# Nanobody changes at a strand and loop site of a YdhG-like protein

An arginine on one strand of the target, a YdhG-like domain-containing protein from a Tissierellia bacterium, meets an aspartate of the starting nanobody in a salt bridge. All structures and binding effects described here come from computation, and none is measured.

Target sequence: MKSNVDNYLEQNPRWKEIIIALRELLKPLDLAETISGGDISYTYQGRDVATIESLSRHVSLVFSKGVLLEDTDSVLEEPENGSIINRQLSFTTTEAVADRAEVIADFFDQAIELEKDGVKSVTEPDD

Starting nanobody: QVQLVESGGGSVQAGGSLRLSCAASGSISSSDAKAWFRQAPGKGREGVAVIGKVGLIWDAVKGRFTISQDNAKNTLYLQMNSLKPEDTAMYYCAAVLQPKNLRGIFREEQYQYWGQGTQVTVSS

Here is the predicted structure of the unmutated complex.
């Protein structure tokens, strides 16, 4: 029986190995994995934490409240859509996933703690 | 230098409303991070709401409390509706001016300026 994530991987063969590598890093975390909006979504007790997105030139790991994360080495990227709240990491190789494994784990630890703290409603200011 | 002075605290029965004010001695802009924190007896200080480049509201008060700012009066507000006994706490106004980034803005350690607090007591 194929899961929705298994079907997603079959539909995204170019990035399959990178996505598998990312999923392996996230398996031990207390997060639910599902397909939402055409992407792989990770939630903590129903709260959006991160998504894996397949794009034409890379795979993005997008943190939904990324602006709030401590990013000492300034490795988080702003997304092209101009969101001031989301932050992402981009991958084109499985080696990049492995090389960043500790950084990814640290960002997820922080993101999960943010949700445990009960922080809700991250809104962009009106201009 | 910014000095913050809270007011509007008091005693109210459960279900009631209060509006807290925080008057600032210096200019505070829409992009500064301004927050309300609270501390119940015997507990650590916890966040309530933040206003600035992004807005934050905590689960315990979402839907009941609203943070706002009146730039002309240089004043931060916390409208508290549907108050519960568990809202009983000392409420603090806090600010950090023109933060370079929003890292950890939900944590009290990021805030540079603090008021002395105003007591809110909610009885059954």
């Amino acid at each position: 029986m194929k899961s929705n994530v298994d079907n997603y991987l079959e539909q995204n063969p170019r990035w399959k190995e990178i996505i598998i590598a990312l999923r392996e890093l996230l398996k031990p975390l207390d997060l639910a994995e599902t397909i939402s909006g055409g992407d792989i979504s990770y939630t903590y007790q129903g709260r959006d934490v991160a998504t894996i997105e397949s794009l034409s030139r890379h795979v993005s790991l997008v943190f939904s409240k990324g602006v709030l994360l401590e990013d000492t080495d300034s490795v988080l990227e702003e997304p092209e859509n101009g969101s001031i709240i989301n932050r992402q990491l981009s991958f084109t190789t499985t080696e990049a996933v492995a090389d960043r494994a500790e950084v990814i784990a640290d960002f997820f630890d922080q993101a999960i703690e943010l949700e445990k703290d009960g922080v809700k409603s991250v809104t962009e200011p009106d201009d | 230098q910014v000095q913050l002075v809270e007011s509007g605290g008091g005693s109210v029965q459960a279900g009631g409303s209060l509006r807290l004010s925080c008057a600032a001695s210096g200019s505070i802009s829409s992009s500064d991070a301004k927050a309300w924190f609270r501390q119940a007896p015997g507990k650590g200080r916890e966040g309530v709401a933040v206003i600035g480049k992004v807005g934050l509201i905590w689960d315990a008060v979402k839907g009941r409390f609203t943070i706002s700012q009146d730039n002309a009066k240089n004043t931060l507000y916390l409208q508290m509706n549907s108050l519960k006994p568990e809202d009983t706490a000392m409420y603090y106004c806090a600010a950090v001016l023109q933060p370079k980034n929003l890292r950890g803005i939900f944590r009290e350690e990021q805030y540079q300026y603090w008021g002395q607090g105003t007591q809110v007591t909610v009885s059954s």

Numbering is sequential along each chain, without an antibody scheme. Initially the binder's CDR2 loop runs along target residues Asp117 to Thr123, while CDR3 covers target Val67 to Glu70 and nearby nonpolar side chains. Each mutant is made from, and compared with, the incumbent, the best design so far.

## Where CDR2 and CDR3 meet the target

The first mutant combines D59L and R103L. Binder Asp59 pairs with target Arg47, shares a backbone hydrogen bond with Gly118 and touches Lys120, while binder Arg103 rests on target Leu69 and Glu70. The predicted effect is strongly negative. No reliable complex emerges, but leucine plausibly suits neither charged neighborhood.

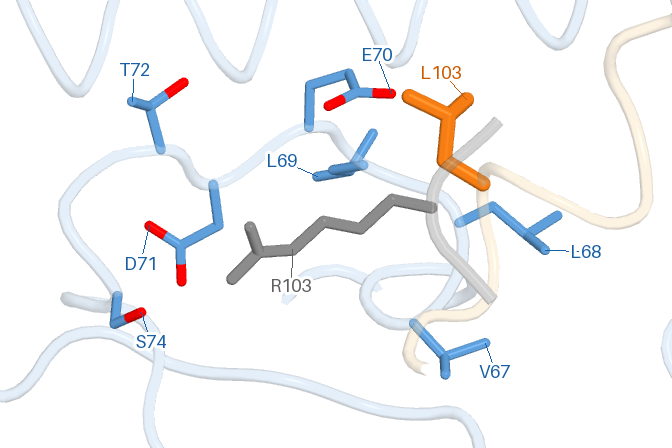
R103L is overlaid on the earlier pose near target Leu69 and Glu70, with the old side chain gray, the new one orange and target residues blue. Only one of the repeated predictions is pictured each time, with dashes for its possible hydrogen bonds; the discussion ignores those that don't recur across predictions.

K53V, L56Y and L102I come next. Binder Lys53 grazes target Ile84 and Pro125, binder Leu56 lies against target Val119 and Val122, and binder Leu102 meets target Val67. Computed binding goes down sharply, and the placement is uncertain. Tyrosine may be too bulky beside the two valines, although its effect is not isolated.

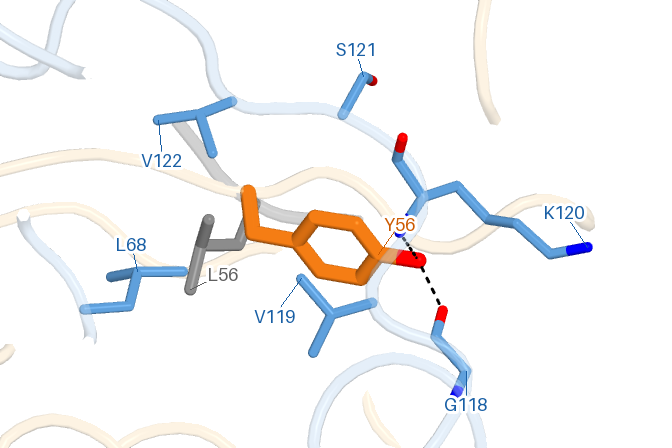
L56Y is shown with target Val119 and Val122.

Another mutant carries G55A, D59V and L102I. Binder Gly55 hydrogen-bonds through its backbone to target Thr123, and the other two positions contact target Arg47 and Val67, respectively. It is predicted to bind worse. Its contacts are unresolved, but valine cannot sustain the salt bridge, which may contribute.

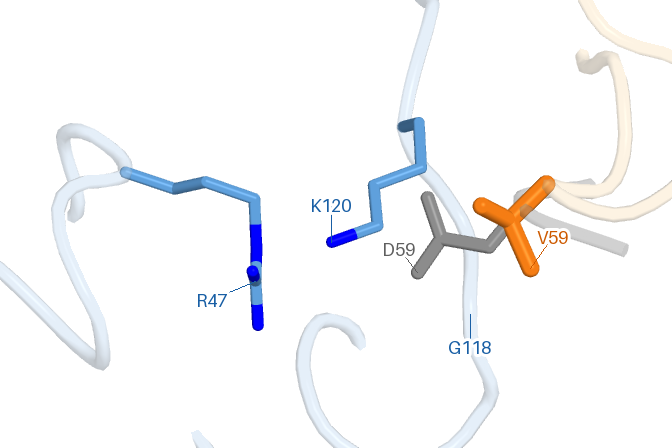
D59V appears beside target Arg47, Gly118 and Lys120.

V54I and G104A alter a binder valine that touches target Val122 and a glycine whose backbone bonds to target Leu68. By the model, this mutant is less likely to bind. With no dependable structure, the cost cannot be traced to either enlarged side chain.

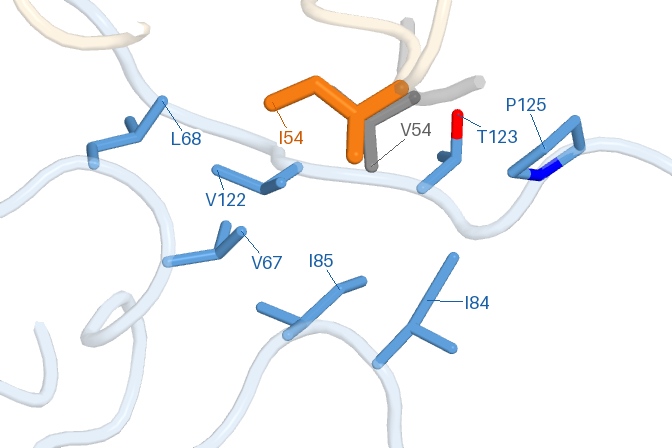
V54I is drawn among target Ile84, Ile85 and Val122.

V54P, R103Q and G104L revisit those positions and add the binder arginine lying over target Leu69 and Glu70. The predicted effect is negative, and the geometry is unsettled. Proline could distort CDR2, while glutamine removes a positive charge near an acidic group.

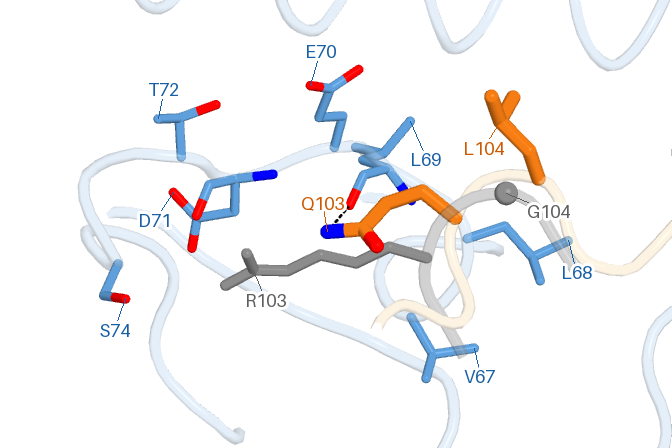
R103Q and G104L are shown along target Leu68, Leu69 and Glu70.

I57A, D59Y and F106I span both loops. Binder Ile57 makes a backbone bond with target Lys120, binder Asp59 holds target Arg47, and binder Phe106 sits on target Leu68, Leu114 and Val119. Computed binding goes down. New contacts cannot be assigned, though losing the acid or the aromatic ring is a reasonable explanation.

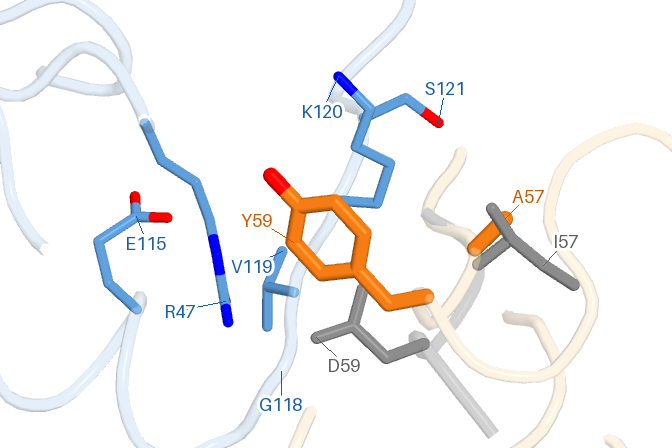
D59Y and I57A appear with target Arg47, Gly118 and Lys120.

G52N, L56Q and R103N introduce amide side chains. The binder's glycine only brushes target Pro125, its leucine covers target Val119 and Val122, and its arginine touches target Leu69 and Glu70. The mutant is predicted to bind worse and cannot be placed with confidence. Polar glutamine may be a poor partner for the valines.

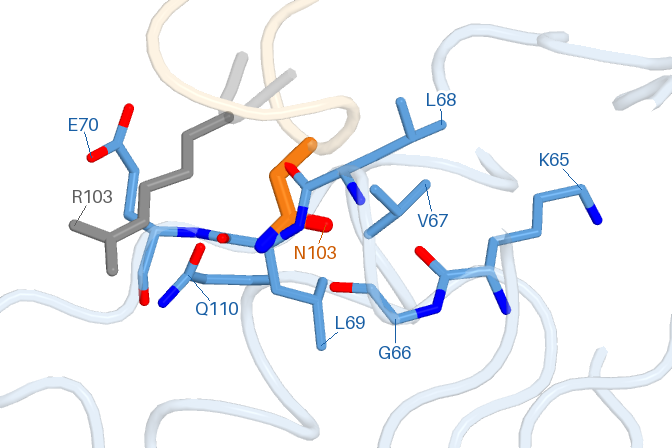
R103N is overlaid on the earlier pose near target Leu69 and Glu70.

V54I and G104R replace the binder valine against target Val122 and the glycine bonded to the backbone of target Leu68. The predicted effect is positive, and this mutant becomes the incumbent. Binder Ile54 reaches target Ile84 as well as Val122, and binder Arg104 exchanges the backbone bond for a salt bridge with target Glu70. The earlier V54I mutant differs only in having alanine at 104, so arginine is preferred to alanine there, probably for its charge. The contribution of V54I alone remains unknown.

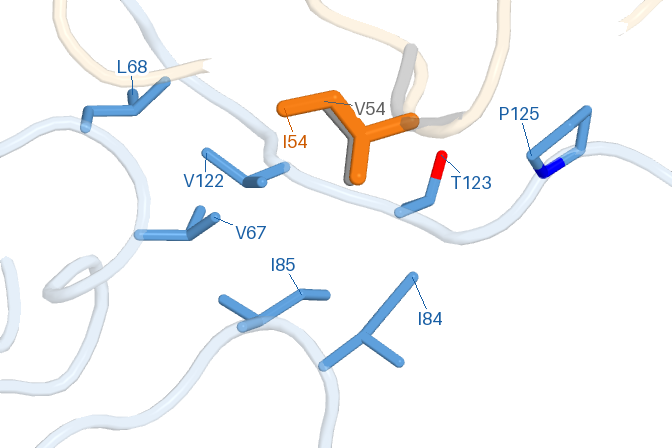
V54I is shown near target Ile84 and Val122.

## The target strand and the Leu68 loop

L56Y, I57Y and R103A are applied to this incumbent. Binder Leu56 contacts target Val119 and Val122, and binder Ile57 pairs its backbone with target Lys120 and Ser121. Binder Arg103 now lies along target Leu68 to Asp71, bonding to the Leu69 backbone and forming a salt bridge with Asp71. Computed binding falls steeply. No trustworthy arrangement results, but crowding by the rings and loss of the salt bridge are both possible causes.

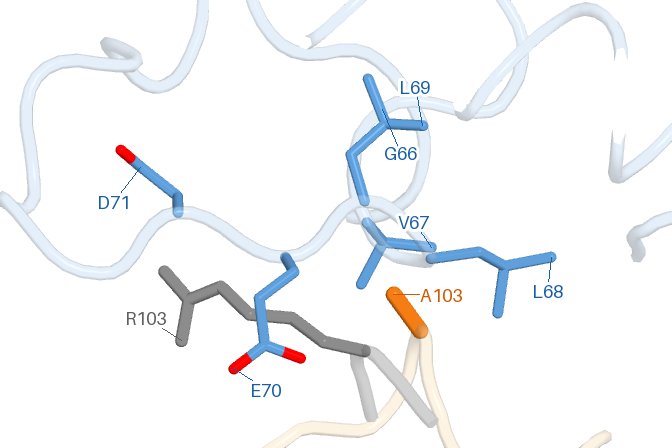
R103A is overlaid on the earlier pose beside target Leu69, Glu70 and Asp71.

I57Y and F106L change that same backbone-paired isoleucine and the binder ring resting on target Leu68 and Leu114. The model finds this mutant far less likely to bind and leaves its position uncertain. Branching close to the backbone makes isoleucine well suited to an extended strand, and leucine offers less surface than phenylalanine, so either change could matter.

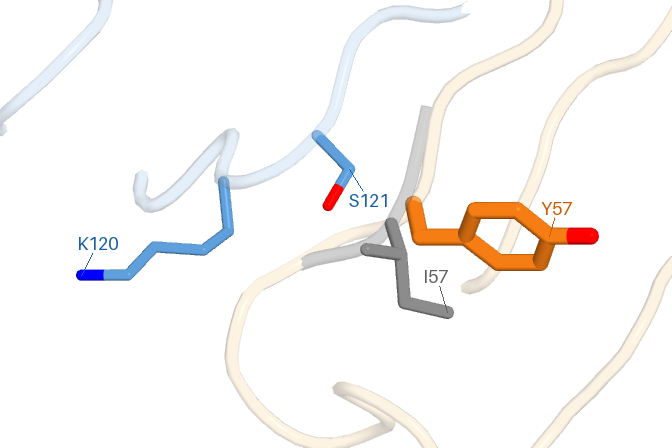
I57Y appears next to target Lys120 and Ser121.

L102Y and I105L both fall in CDR3, where the binder's leucine touches target Val67 and its isoleucine scarcely reaches target Leu68. The predicted effect is strongly negative. No reliable structure is available, and these modest contacts do not explain so large a loss.

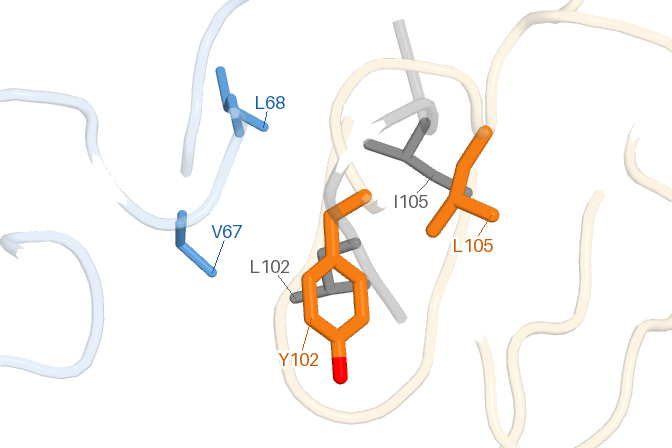
L102Y and I105L are drawn with target Val67 and Leu68.

K34M, W58H and L102Y involve all three CDRs. Binder Lys34 has no persistent target contact, binder Trp58 bonds to the backbone of target Asp117 and covers Gly118 and Val119, and binder Leu102 touches target Val67. Computed binding goes up greatly, and all three changes are carried forward.

The nanobody shifts on the target. Binder His58 keeps the bond to target Asp117 and the contact with Gly118, while binder Tyr102 lies against target Leu68 and pairs with its backbone. Binder Met34 still has no lasting contact. Elsewhere, binder Ile57 gains packing against target Lys120 and Val122, and binder Gly55 moves its backbone bond from target Thr123 to Val122. Binder Ile54 leaves target Ile84, and binder Leu56 leaves target Val122. The gain may reflect this overall reseating. No single change can be credited, and L102Y also occurs in the preceding, unfavorable mutant.

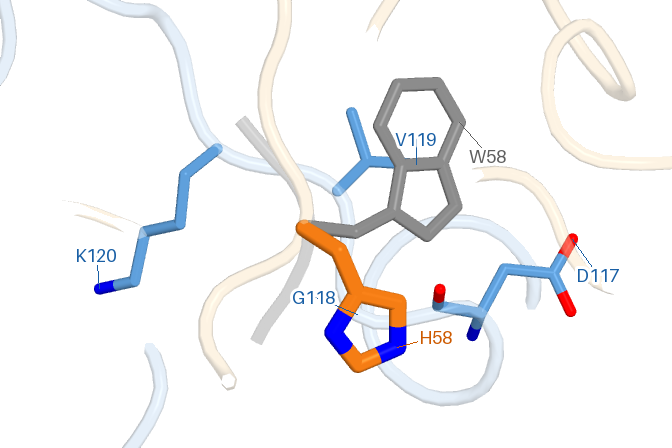
W58H is shown beside target Asp117, Gly118 and Val119.

## Arg47, Lys120 and the acidic helix face

I57Y and F106L return in the shifted complex, where binder Ile57 lies against target Lys120 and Val122, and binder Phe106 against target Asp117 and Val119. This mutant is predicted to bind far worse. The tyrosine retains the backbone bond to target Lys120 but loses the packing, and the leucine touches only target Val119. Binder His58 also leaves target Gly118, and the binder's framework Lys62 loses its bond to target Ser121. Backbone pairing apparently does not compensate for poorer side-chain fit.

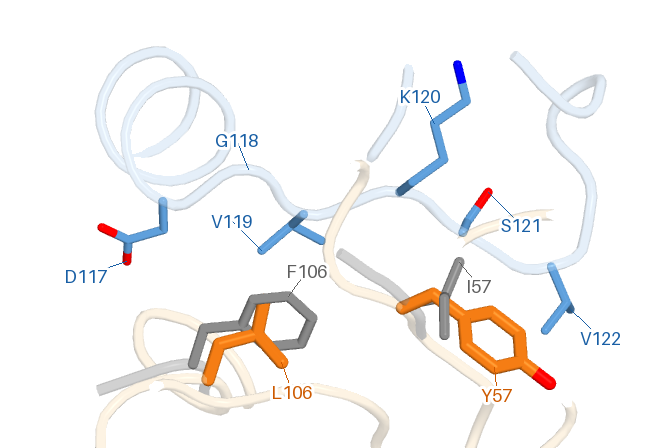
I57Y and F106L appear with target Asp117, Val119, Lys120 and Val122.

R103A is next paired with I105L. Binder Arg103 now forms salt bridges with target Glu70 and Glu113, touches Gln110 and bonds to the Leu68 backbone, whereas binder Ile105 has no stable contact. Computed binding drops markedly. The alanine keeps the backbone bond and meets target Leu114 but cannot pair with the acids, and the bridge from binder Asp59 to target Arg47 also disappears. Lost charge pairing is a likely cause, although both mutants containing I105L fare badly, so an effect on loop shape is also possible.

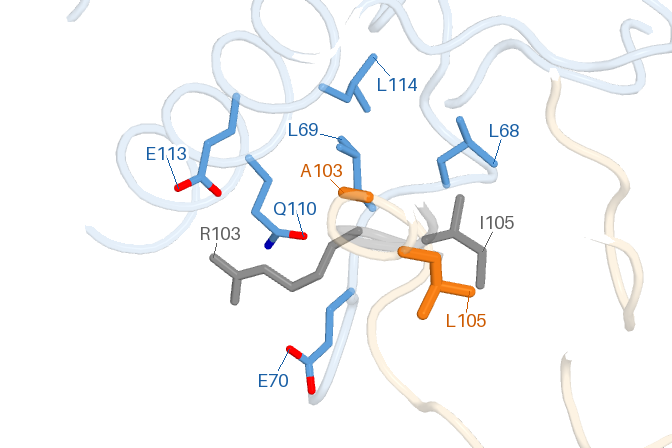
R103A and I105L are shown near target Leu68, Glu70 and Glu113.

D59E and Y102V alter the binder's partner for target Arg47 and the tyrosine set against target Leu68. The predicted effect is large and negative. Glutamate preserves the aspartate's contacts, while valine still touches target Leu68 but lacks the backbone bond. Binder Asn101 gains a hydrogen bond to target Glu70, yet binder Arg103 loses its salt bridges and binder Arg104 its packing against target Glu113. This suggests a disturbed CDR3, without excluding a cost from the longer acid.

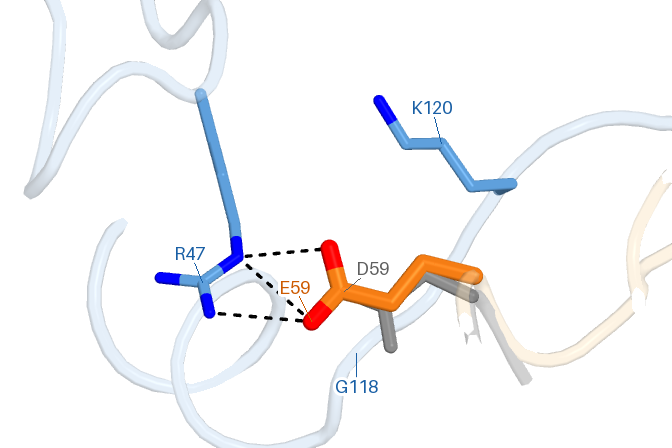
D59E is drawn with target Arg47, Gly118 and Lys120.

I57E, D59S and R107H replace the binder isoleucine on target Lys120 and Val122, the aspartate paired with target Arg47, and an arginine bridging target Glu113 and Asp117. By the model, binding becomes much less likely. Binder Glu57 gains a salt bridge to target Lys120, but the serine loses target Arg47 and the histidine offers only a hydrogen bond to target Asp117. Binder Lys62 also releases target Lys120 and Ser121. The new charge pair seems insufficient to offset these losses.

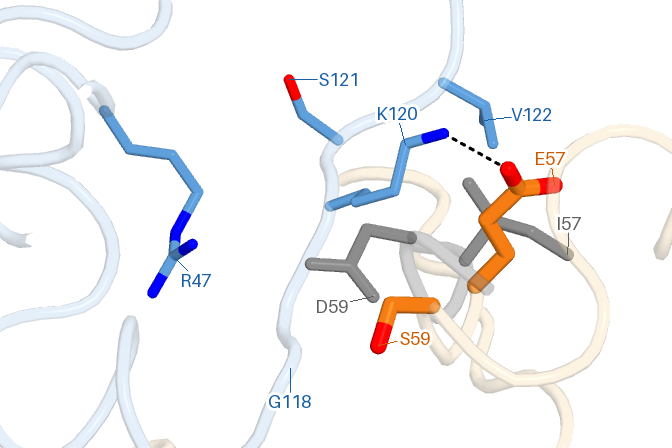
I57E and D59S appear beside target Arg47, Lys120 and Val122.

G55F and D59Y put rings in place of the binder glycine bonded to the target Val122 backbone and the aspartate facing target Arg47. The mutant is predicted to bind much worse. Binder Phe55 bonds instead to the backbone of target Thr123 and touches Pro125, while binder Tyr59 keeps its bond to target Gly118 without the salt bridge. Binder Ile57 loses its packing on target Lys120, and binder Lys62 its bonds to target Ser121 and Glu124. Added bulk and lost charge may together unseat this segment.

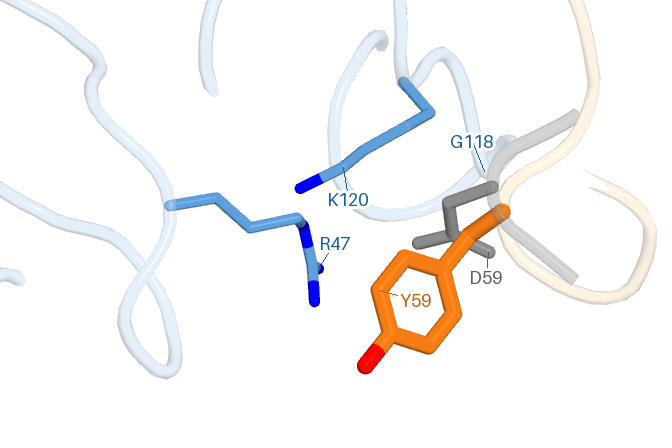
D59Y is shown with target Arg47, Gly118 and Lys120.

## The whole interface

The best design carries K34M, V54I, W58H, L102Y and G104R. It is predicted to bind far better than the starting nanobody, and its interface is modelled with confidence.

Final nanobody: QVQLVESGGGSVQAGGSLRLSCAASGSISSSDAMAWFRQAPGKGREGVAVIGKIGLIHDAVKGRFTISQDNAKNTLYLQMNSLKPEDTAMYYCAAVLQPKNYRRIFREEQYQYWGQGTQVTVSS

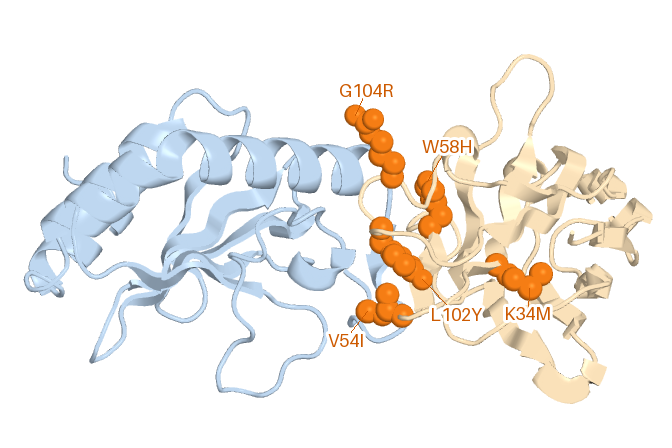
The final complex shows the target in pale blue, the binder in pale orange and the side chains that differ from the start as orange spheres.

The predictions favor a CDR2 that pairs its backbone with target Gly118, Lys120 and Val122 through binder positions 59, 57 and 55. The preferred loop has aliphatic side chains at 54, 56 and 57, glycine at 55, a hydrogen-bond donor such as histidine at 58, and aspartate at 59 facing target Arg47. Binder Lys62 adds hydrogen bonds to the target backbone and a salt bridge to target Asp126.

In CDR3, they favor tyrosine at 102 against target Leu68, in company with the changes at 34 and 58, and phenylalanine at 106 over target Val119. Arginines at binder positions 103, 104 and 107 complement the acidic patch of target Glu70, Glu113 and Asp117.

Because every mutant combines changes, the cautions are tentative. The predictions argue against large aromatic rings at binder positions 55 to 57, replacing binder Asp59, stripping positive charge from CDR3, shrinking binder Phe106, and assuming that a conservative change such as I105L is harmless.